# Reading a Nanobody Interface on a *Lactobacillus* Thioredoxin

The target is a thiol reductase thioredoxin from *Lactobacillus*, and the binder is a nanobody, numbered sequentially along its chain.

Target sequence: MNAKKADHLFTKKDRKDRYLYIGRPTCYYCRQYSPVLKDFSKLIKHKLYYLDVSASSKNDSYAFDVLQIPGTPTVMRINNGDVANAWVGGGKSASELYSFLKNN

Starting nanobody: QVQLQESGGGLVQPGGSLRLSCAASGSISSNDIVGWYRQAPGKQREPVAISHSAREIQYAEPVKGRFTISRDNAQNKVYLQMNSLKPEDTAVYYCWLFSISLSKFSWGQGTQVTVSS

Modelled complex:
């Protein structure tokens, strides 16, 4: 997805959880985390949104300048227009990641 | 907006130690996420230490056993104790925070660490 579509996730005020993965294909930790994120997407039973910061300068600027994430990979739970929780870095299993992001 | 300011960087010989401090302008709660990233010249930012809670701490493999992240929520500070420093640890070190209450990430300005004989 692009930055504009990612920004739309923050316009939703319906109090439903949405999950955004921010990464890049050349990131070592992102590549190691890809199998975990496939399993994670099954646990959330909804679409896992993906913003590739390498796909354009607009994606990069949105992630690092607007959202101000510290680096990739980052997975965030978005609810009611806000980042409700986030996990930075890899290293969690899919179930651990889901449990952490749901529990704020 | 929480503002972060790092201190404690400098020049140190291999095998030496440094303690980085990060002062936050606002409250740090126990649920906030804090961490340190570093960037060496010509390289991408890489994670160093991440504290997703007081009990959820993760270190990058090159620094395990040598670096310790800690926080003092009463004083709104985050620390990075760096021991057994190597030339490969030379970088600008950035403190960062995700404030749960503000739903915002914040970055510090960076502090230079140089490990050289």

Every structure here, and every verdict on binding drawn from it, was computed rather than measured.

## Round 1: Ser103 and Phe105

Two changes were made together in the nanobody's CDR3 loop: threonine in place of Ser103 and tryptophan in place of Phe105. Relative to the starting design, the pair was predicted to make the interaction with the target weaker. Ser103 had touched the target's Asp82 and Val83, its side chain hydrogen-bonding to the backbone of Val83. Phe105 had lain against the target's Gln68, Ile69, Pro70, Ala86 and Val88. Neither new side chain was placed reliably enough for its contacts to be read, so the contacts do not explain the result or divide the blame. The starting design remained the current lead.

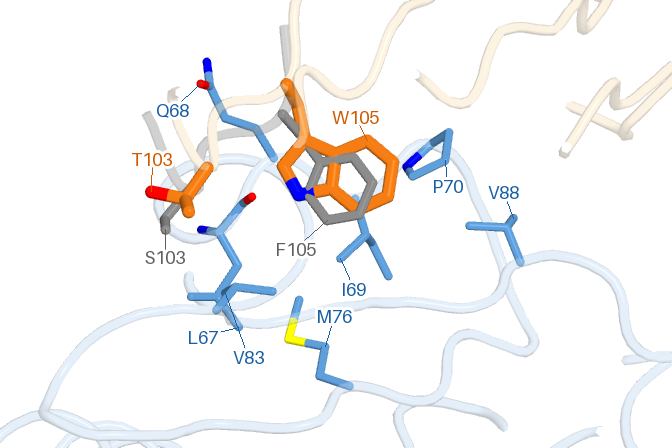
Threonine in place of Ser103 and tryptophan in place of Phe105, with old side chains in gray, new ones in orange and target residues, including Gln68, Pro70 and Val83, in blue. Only one of the repeated predictions is pictured each time, with dashes for its possible hydrogen bonds; the text follows the consensus of the predictions, so the two can differ.

## Round 2: Gln58 and Phe98

This round put serine in place of Gln58 in CDR2 and leucine in place of Phe98 in CDR3. Relative to the current lead, the two changes were predicted to strengthen the association with the target by a large margin. Gln58 had hydrogen-bonded through its side chain to the backbone of the target's Gly90; Ser58 made no lasting contact. Phe98 had packed against the target's Val83 and Asn85, while Leu98 kept only Val83. Leucine is smaller but still greasy, which may suit the nonpolar valine, though the round could not separate the two changes. Both were carried forward in the new lead.

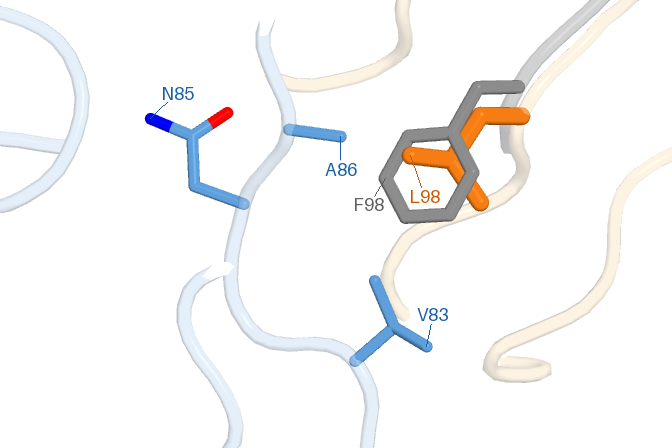
Leucine in place of Phe98, with the target's Val83, Asn85 and Ala86.

## Round 3: Ile33

Threonine was tried in place of Ile33 in CDR1. The variant was predicted to lose a great deal of affinity for the target. Ile33 had packed against the target's Ala86, and Thr33 made only a slight contact there. Threonine's polar hydroxyl probably suited this nonpolar neighbor poorly. Leu98 picked up a contact with Ala86 and the side chain of Trp107 a hydrogen bond to the backbone of the target's Gln68, but neither offset the change. Ile33 stayed in the lead.

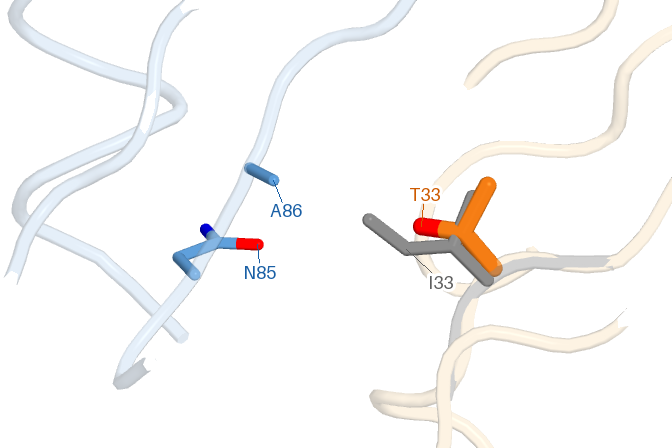
Threonine in place of Ile33, with the target's Asn85 and Ala86.

## Round 4: Trp96

Histidine took the place of Trp96 in CDR3. Relative to the current lead, this change was predicted to make the interaction with the target stronger. Trp96 had packed against the target's Pro70 and Val88. His96 kept Pro70, gave up Val88, and gained a side-chain hydrogen bond to the backbone of the target's Gln68. That polar contact, which tryptophan had not made, may have outweighed the lost nonpolar surface. His96 was carried forward.

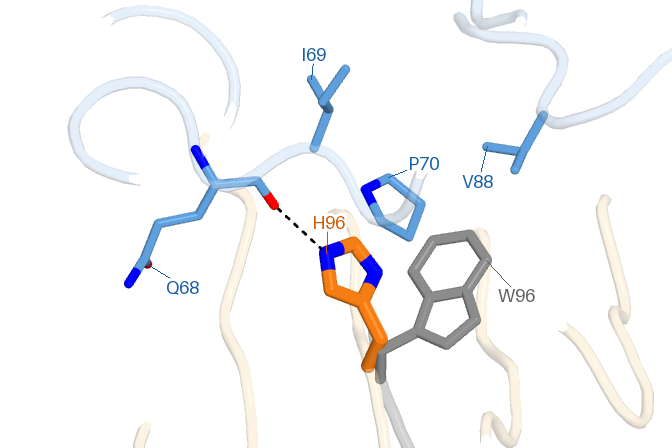
Histidine in place of Trp96, with the target's Gln68, Ile69, Pro70 and Val88.

## Round 5: Ser103

Glycine was placed at Ser103 in CDR3. Relative to the current lead, the change was predicted to strengthen the association with the target. Ser103 had packed against the target's Asp82, with its side chain hydrogen-bonded to the backbone of Val83. Gly103, having no side chain, bonded to Val83 backbone to backbone instead. Nearby, Leu98 regained the target's Asn85, Ile33 reached Phe100, and Phe105 exchanged Pro70 for Ala86. Glycine's small size may have helped its neighbors settle. Gly103 joined the lead.

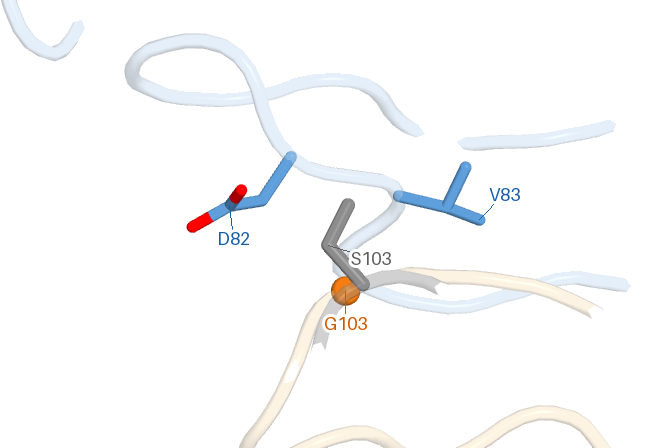
Glycine in place of Ser103, with the target's Asp82 and Val83.

## Round 6: Ile50

Histidine was put in place of Ile50 in CDR2. The variant was predicted to lose much of its affinity for the target. Ile50 had packed against the target's Val88. His50 exchanged that nonpolar contact for a side-chain hydrogen bond to the backbone of the same residue, and Ile33 lost its contact with the target's Phe100. A polar ring was probably a poor substitute for a greasy side chain beside valine. Ile50 was kept.

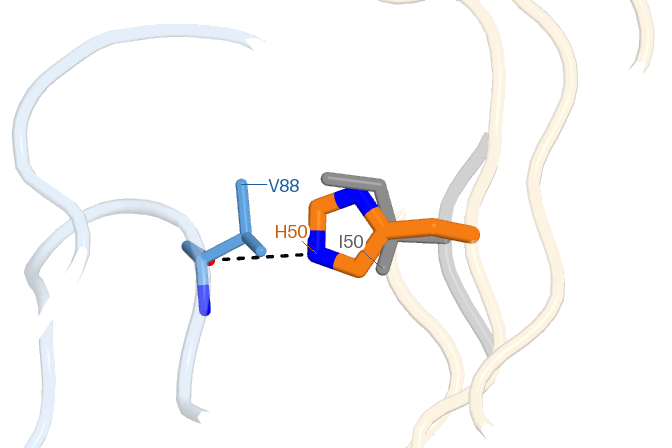
Histidine in place of Ile50, with the target's Val88.

## Round 7: Ile33

CDR1 was revisited with valine in place of Ile33. Relative to the current lead, valine was predicted to make the interaction with the target neither stronger nor weaker. Ile33 packed against the target's Ala86 and Phe100, whereas Val33 only grazed Asn85 and Ala86. Despite the thinner contact, valine remained nonpolar, which may be why it was tolerated where threonine was not. With no gain to bank, the lead kept Ile33.

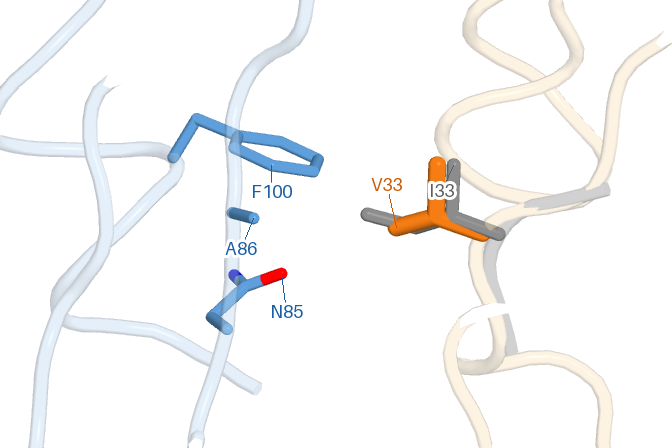
Valine in place of Ile33, with the target's Asn85, Ala86 and Phe100.

## Round 8: His52 and Leu98

Tryptophan replaced His52 in CDR2, and phenylalanine replaced Leu98 in CDR3. Relative to the current lead, the pair was predicted to weaken the association with the target severely. His52 had packed against the target's Trp87, Val88 and Phe100 while its side chain hydrogen-bonded to the backbone of Val88; Leu98 had packed against Val83 and Asn85. Neither replacement settled into a trustworthy position, so the cause stayed open, as did each change's share. The lead was unchanged.

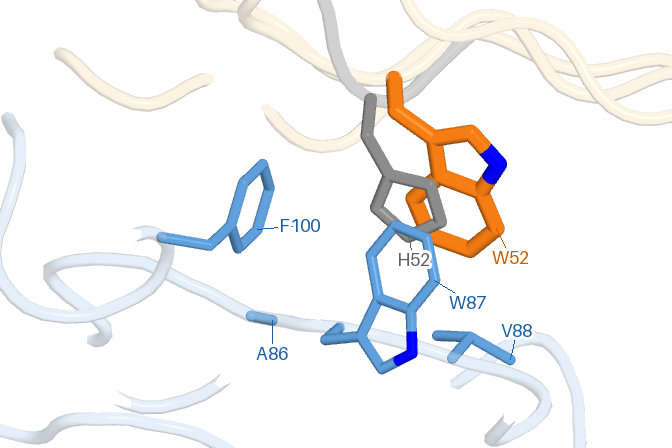
Tryptophan in place of His52, with the target's Ala86, Trp87, Val88 and Phe100.

## Round 9: Gly103 and Phe105

In CDR3, arginine was tried in place of Gly103 together with tyrosine in place of Phe105. The double variant was predicted to lose much of its affinity for the target. Gly103 had offered its backbone hydrogen bond to the target's Val83, and Phe105 had packed against Leu67, Gln68, Ile69, Met76, Val83 and Ala86. The new side chains could not be placed with confidence. Arginine's bulk and charge, or tyrosine's added hydroxyl, could each have contributed. Both original residues stayed.

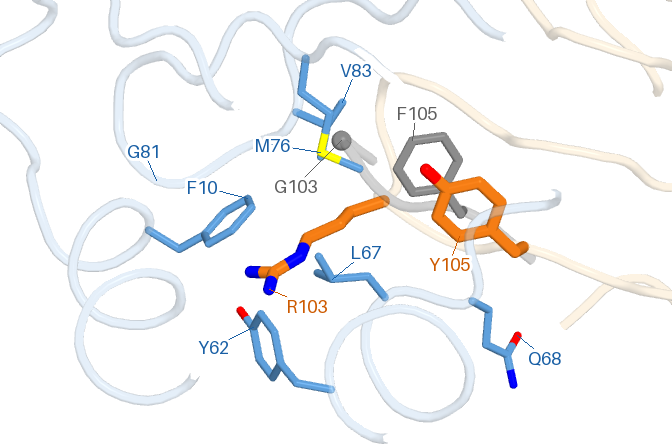
Arginine in place of Gly103 and tyrosine in place of Phe105, with target residues including Leu67, Gln68, Met76 and Val83.

## Round 10: Ile50

Alanine was tested in place of Ile50 in CDR2. Relative to the current lead, alanine was predicted to make the interaction with the target much weaker. Ile50's packing against the target's Val88 vanished, and Ala50 held no stable contact of its own. His52 also lost Val88, and Ile33 lost Phe100. Alanine is nonpolar but probably too small to fill isoleucine's role. The lead kept Ile50.

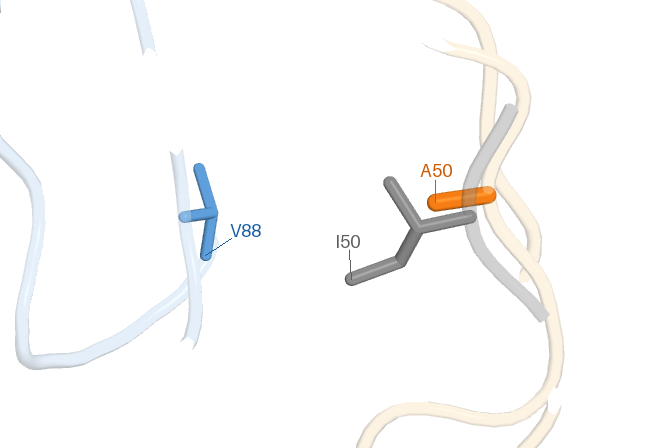
Alanine in place of Ile50, with the target's Val88.

## Round 11: His52

Leucine was substituted for His52 in CDR2. Relative to the current lead, the change was predicted to weaken the association with the target greatly. Leu52 still packed against the target's Trp87 and Phe100, but lost both the packing on Val88 and the side-chain hydrogen bond to its backbone. Leucine cannot form such a bond, a likely part of the cost. Ile33 and Ile50 also lost their contacts with Ala86 and Val88. His52 remained.

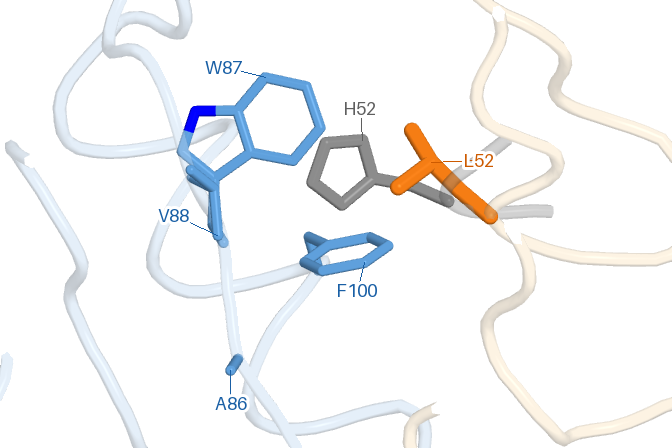
Leucine in place of His52, with the target's Ala86, Trp87, Val88 and Phe100.

## Round 12: Ile100

Threonine was placed at Ile100 in CDR3. The variant was predicted to keep about the same affinity for the target as the current lead. Ile100 had made only glancing contact with the target's Val83, Ala84, Asn85 and Asn104, and Thr100 did much the same without Asn85. With so little contact at stake, the switch to a polar side chain probably mattered little. The lead stayed as it was.

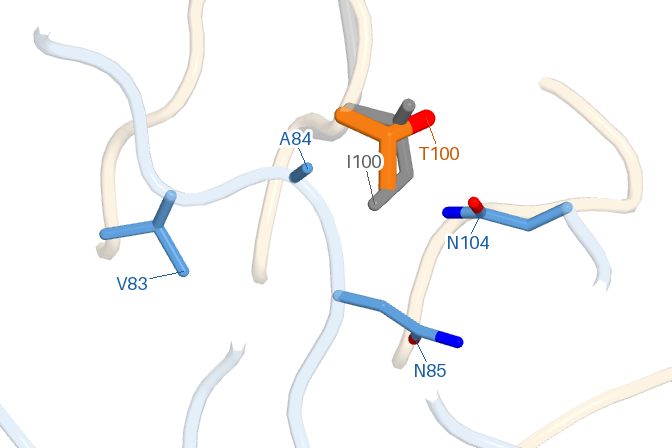
Threonine in place of Ile100, with the target's Val83, Ala84, Asn85 and Asn104.

## Round 13: Leu98

Phenylalanine was tried alone in place of Leu98 in CDR3. Relative to the current lead, it was predicted to make the interaction with the target much weaker. Phe98 packed against the same target residues as leucine, Val83 and Asn85. The losses lay elsewhere: Ile33 let go of Phe100, Ile50 of Val88, and Gly103 of its backbone hydrogen bond to Val83. The larger aromatic ring may have disturbed these neighbors. Leu98 was retained.

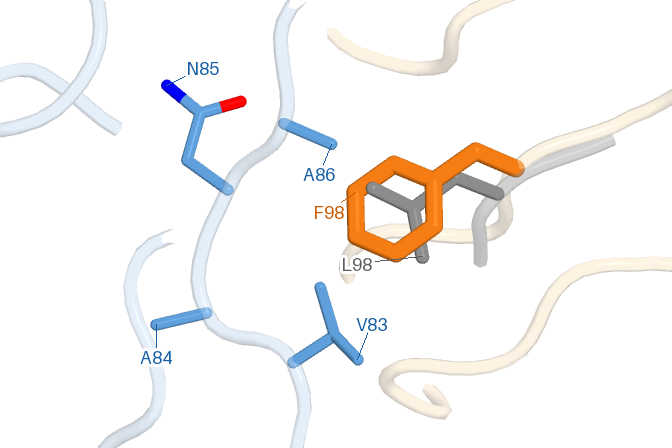
Phenylalanine in place of Leu98, with the target's Val83, Ala84, Asn85 and Ala86.

## Round 14: Glu56 and His96

Aspartate replaced Glu56 in CDR2, and tryptophan replaced His96 in CDR3. Relative to the current lead, the pair was predicted to weaken the association with the target. Asp56 preserved the salt bridge to the target's Lys92 and added packing on Trp87. Trp96 kept Pro70 and gained Val88, but lost histidine's hydrogen bond to the backbone of Gln68. That loss may have contributed, although the pair left the shares unsettled. Neither change was adopted.

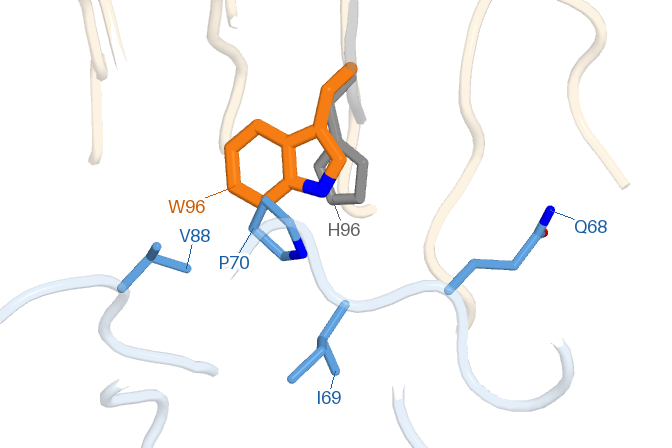
Tryptophan in place of His96, with the target's Gln68, Ile69, Pro70 and Val88.

## Round 15: His96

Tryptophan was then tried in place of His96 by itself. The variant was predicted to lose much of its affinity for the target. As before, Trp96 packed against the target's Pro70 and Val88 but made no hydrogen bond to Gln68. Trp107 formed a side-chain bond to that backbone, and Phe105 regained Pro70, yet neither made up the difference. Histidine's polar contact was probably worth more here than tryptophan's larger surface. His96 stayed.

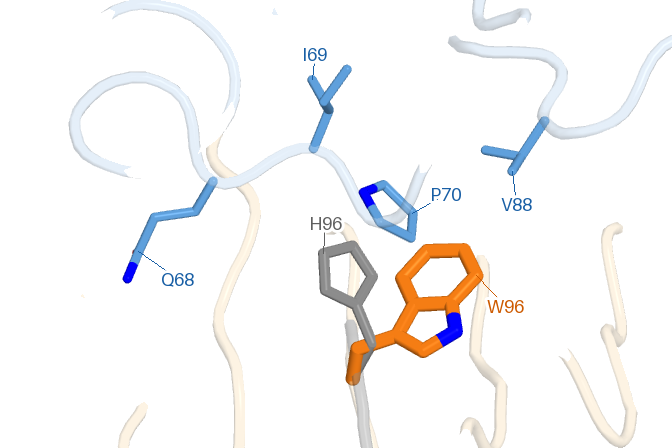
Tryptophan in place of His96, with the target's Gln68, Ile69, Pro70 and Val88.

## Round 16: Ile100 and Gly103

Two CDR3 changes came together: asparagine in place of Ile100 and leucine in place of Gly103. Relative to the current lead, they were predicted to make the interaction with the target much weaker. Ile100 had only brushed the target, while Gly103 had supplied the backbone hydrogen bond to the target's Val83. Neither new residue could be positioned reliably, so the contacts offer no firm explanation. Leucine's added bulk at 103 is one possible cause. Both changes were dropped.

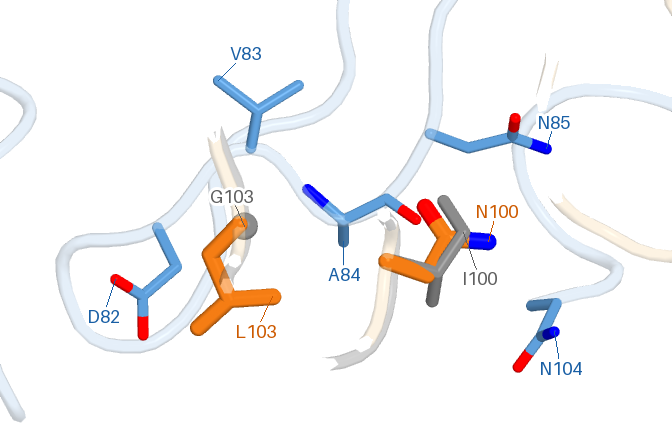
Asparagine in place of Ile100 and leucine in place of Gly103, with the target's Asp82, Val83, Ala84, Asn85 and Asn104.

## Round 17: Ile33 and Leu98

Leucine replaced Ile33 in CDR1, and asparagine replaced Leu98 in CDR3. Relative to the current lead, the pair was predicted to weaken the association with the target severely. Leu33 touched the target's Ala86 and Val88 only lightly, and Asn98 made similarly faint contact with Val83, Asn85 and Ala86. A polar asparagine probably suited Val83 less well than leucine had, but the two effects were not separated. The lead was left intact.

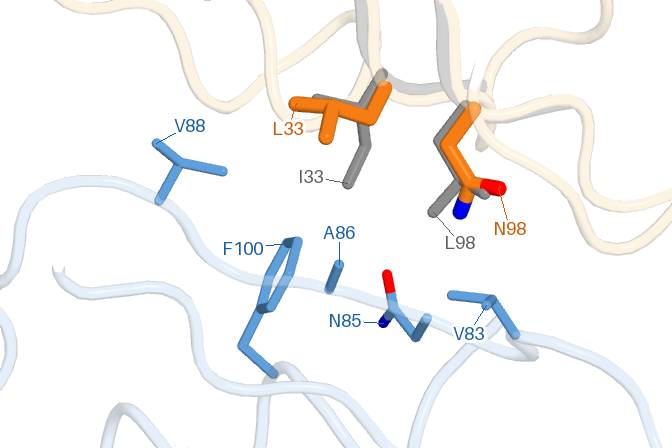
Leucine in place of Ile33 and asparagine in place of Leu98, with the target's Val83, Asn85, Ala86, Val88 and Phe100.

## The best design

The best design overall was the lead set in Round 5, carrying Ser58, His96, Leu98 and Gly103. It was predicted to bind far more strongly than the starting nanobody.

Final nanobody: QVQLQESGGGLVQPGGSLRLSCAASGSISSNDIVGWYRQAPGKQREPVAISHSAREISYAEPVKGRFTISRDNAQNKVYLQMNSLKPEDTAVYYCHLLSISLGKFSWGQGTQVTVSS

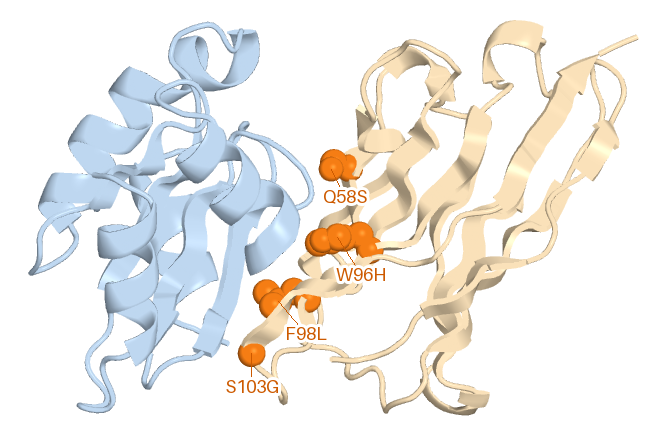
The whole final complex, with the target in pale blue, the binder in pale orange and the side chains that differ from the start as orange spheres.

## What this target wants from a binder

The predictions favor a largely nonpolar surface against the target's strand from Val83 to Val88, pinned by a few well-placed polar contacts. At position 50, they favor a bulky nonpolar side chain beside Val88: isoleucine served, while histidine and alanine did not. Position 33 also favors a nonpolar residue; isoleucine and valine were about equal, and threonine was much worse. At 98, leucine is favored over phenylalanine, and asparagine looks doubtful, having been tried only alongside another change.

Histidine is favored at both 52 and 96, where it combines packing with a side-chain hydrogen bond to the target's backbone. Leucine at 52 and tryptophan at 96 cost much of the predicted binding. Glycine is favored over serine at 103; threonine, arginine and leucine fared badly there, but always with a partner change. Phe105 covers a broad, mostly nonpolar patch and is best kept, although tryptophan and tyrosine were never tested there alone.

An acidic residue at 56 can pair with the target's Lys92, but whether aspartate matches glutamate is unsettled, as is serine's contribution at 58. Tyr37 and Trp107, which contact Pro70, were never varied. Position 100 lies at the margin and tolerated threonine. Above all, the predictions advise against trading nonpolar contacts for polar ones at 33 and 50, or adding bulk at 98.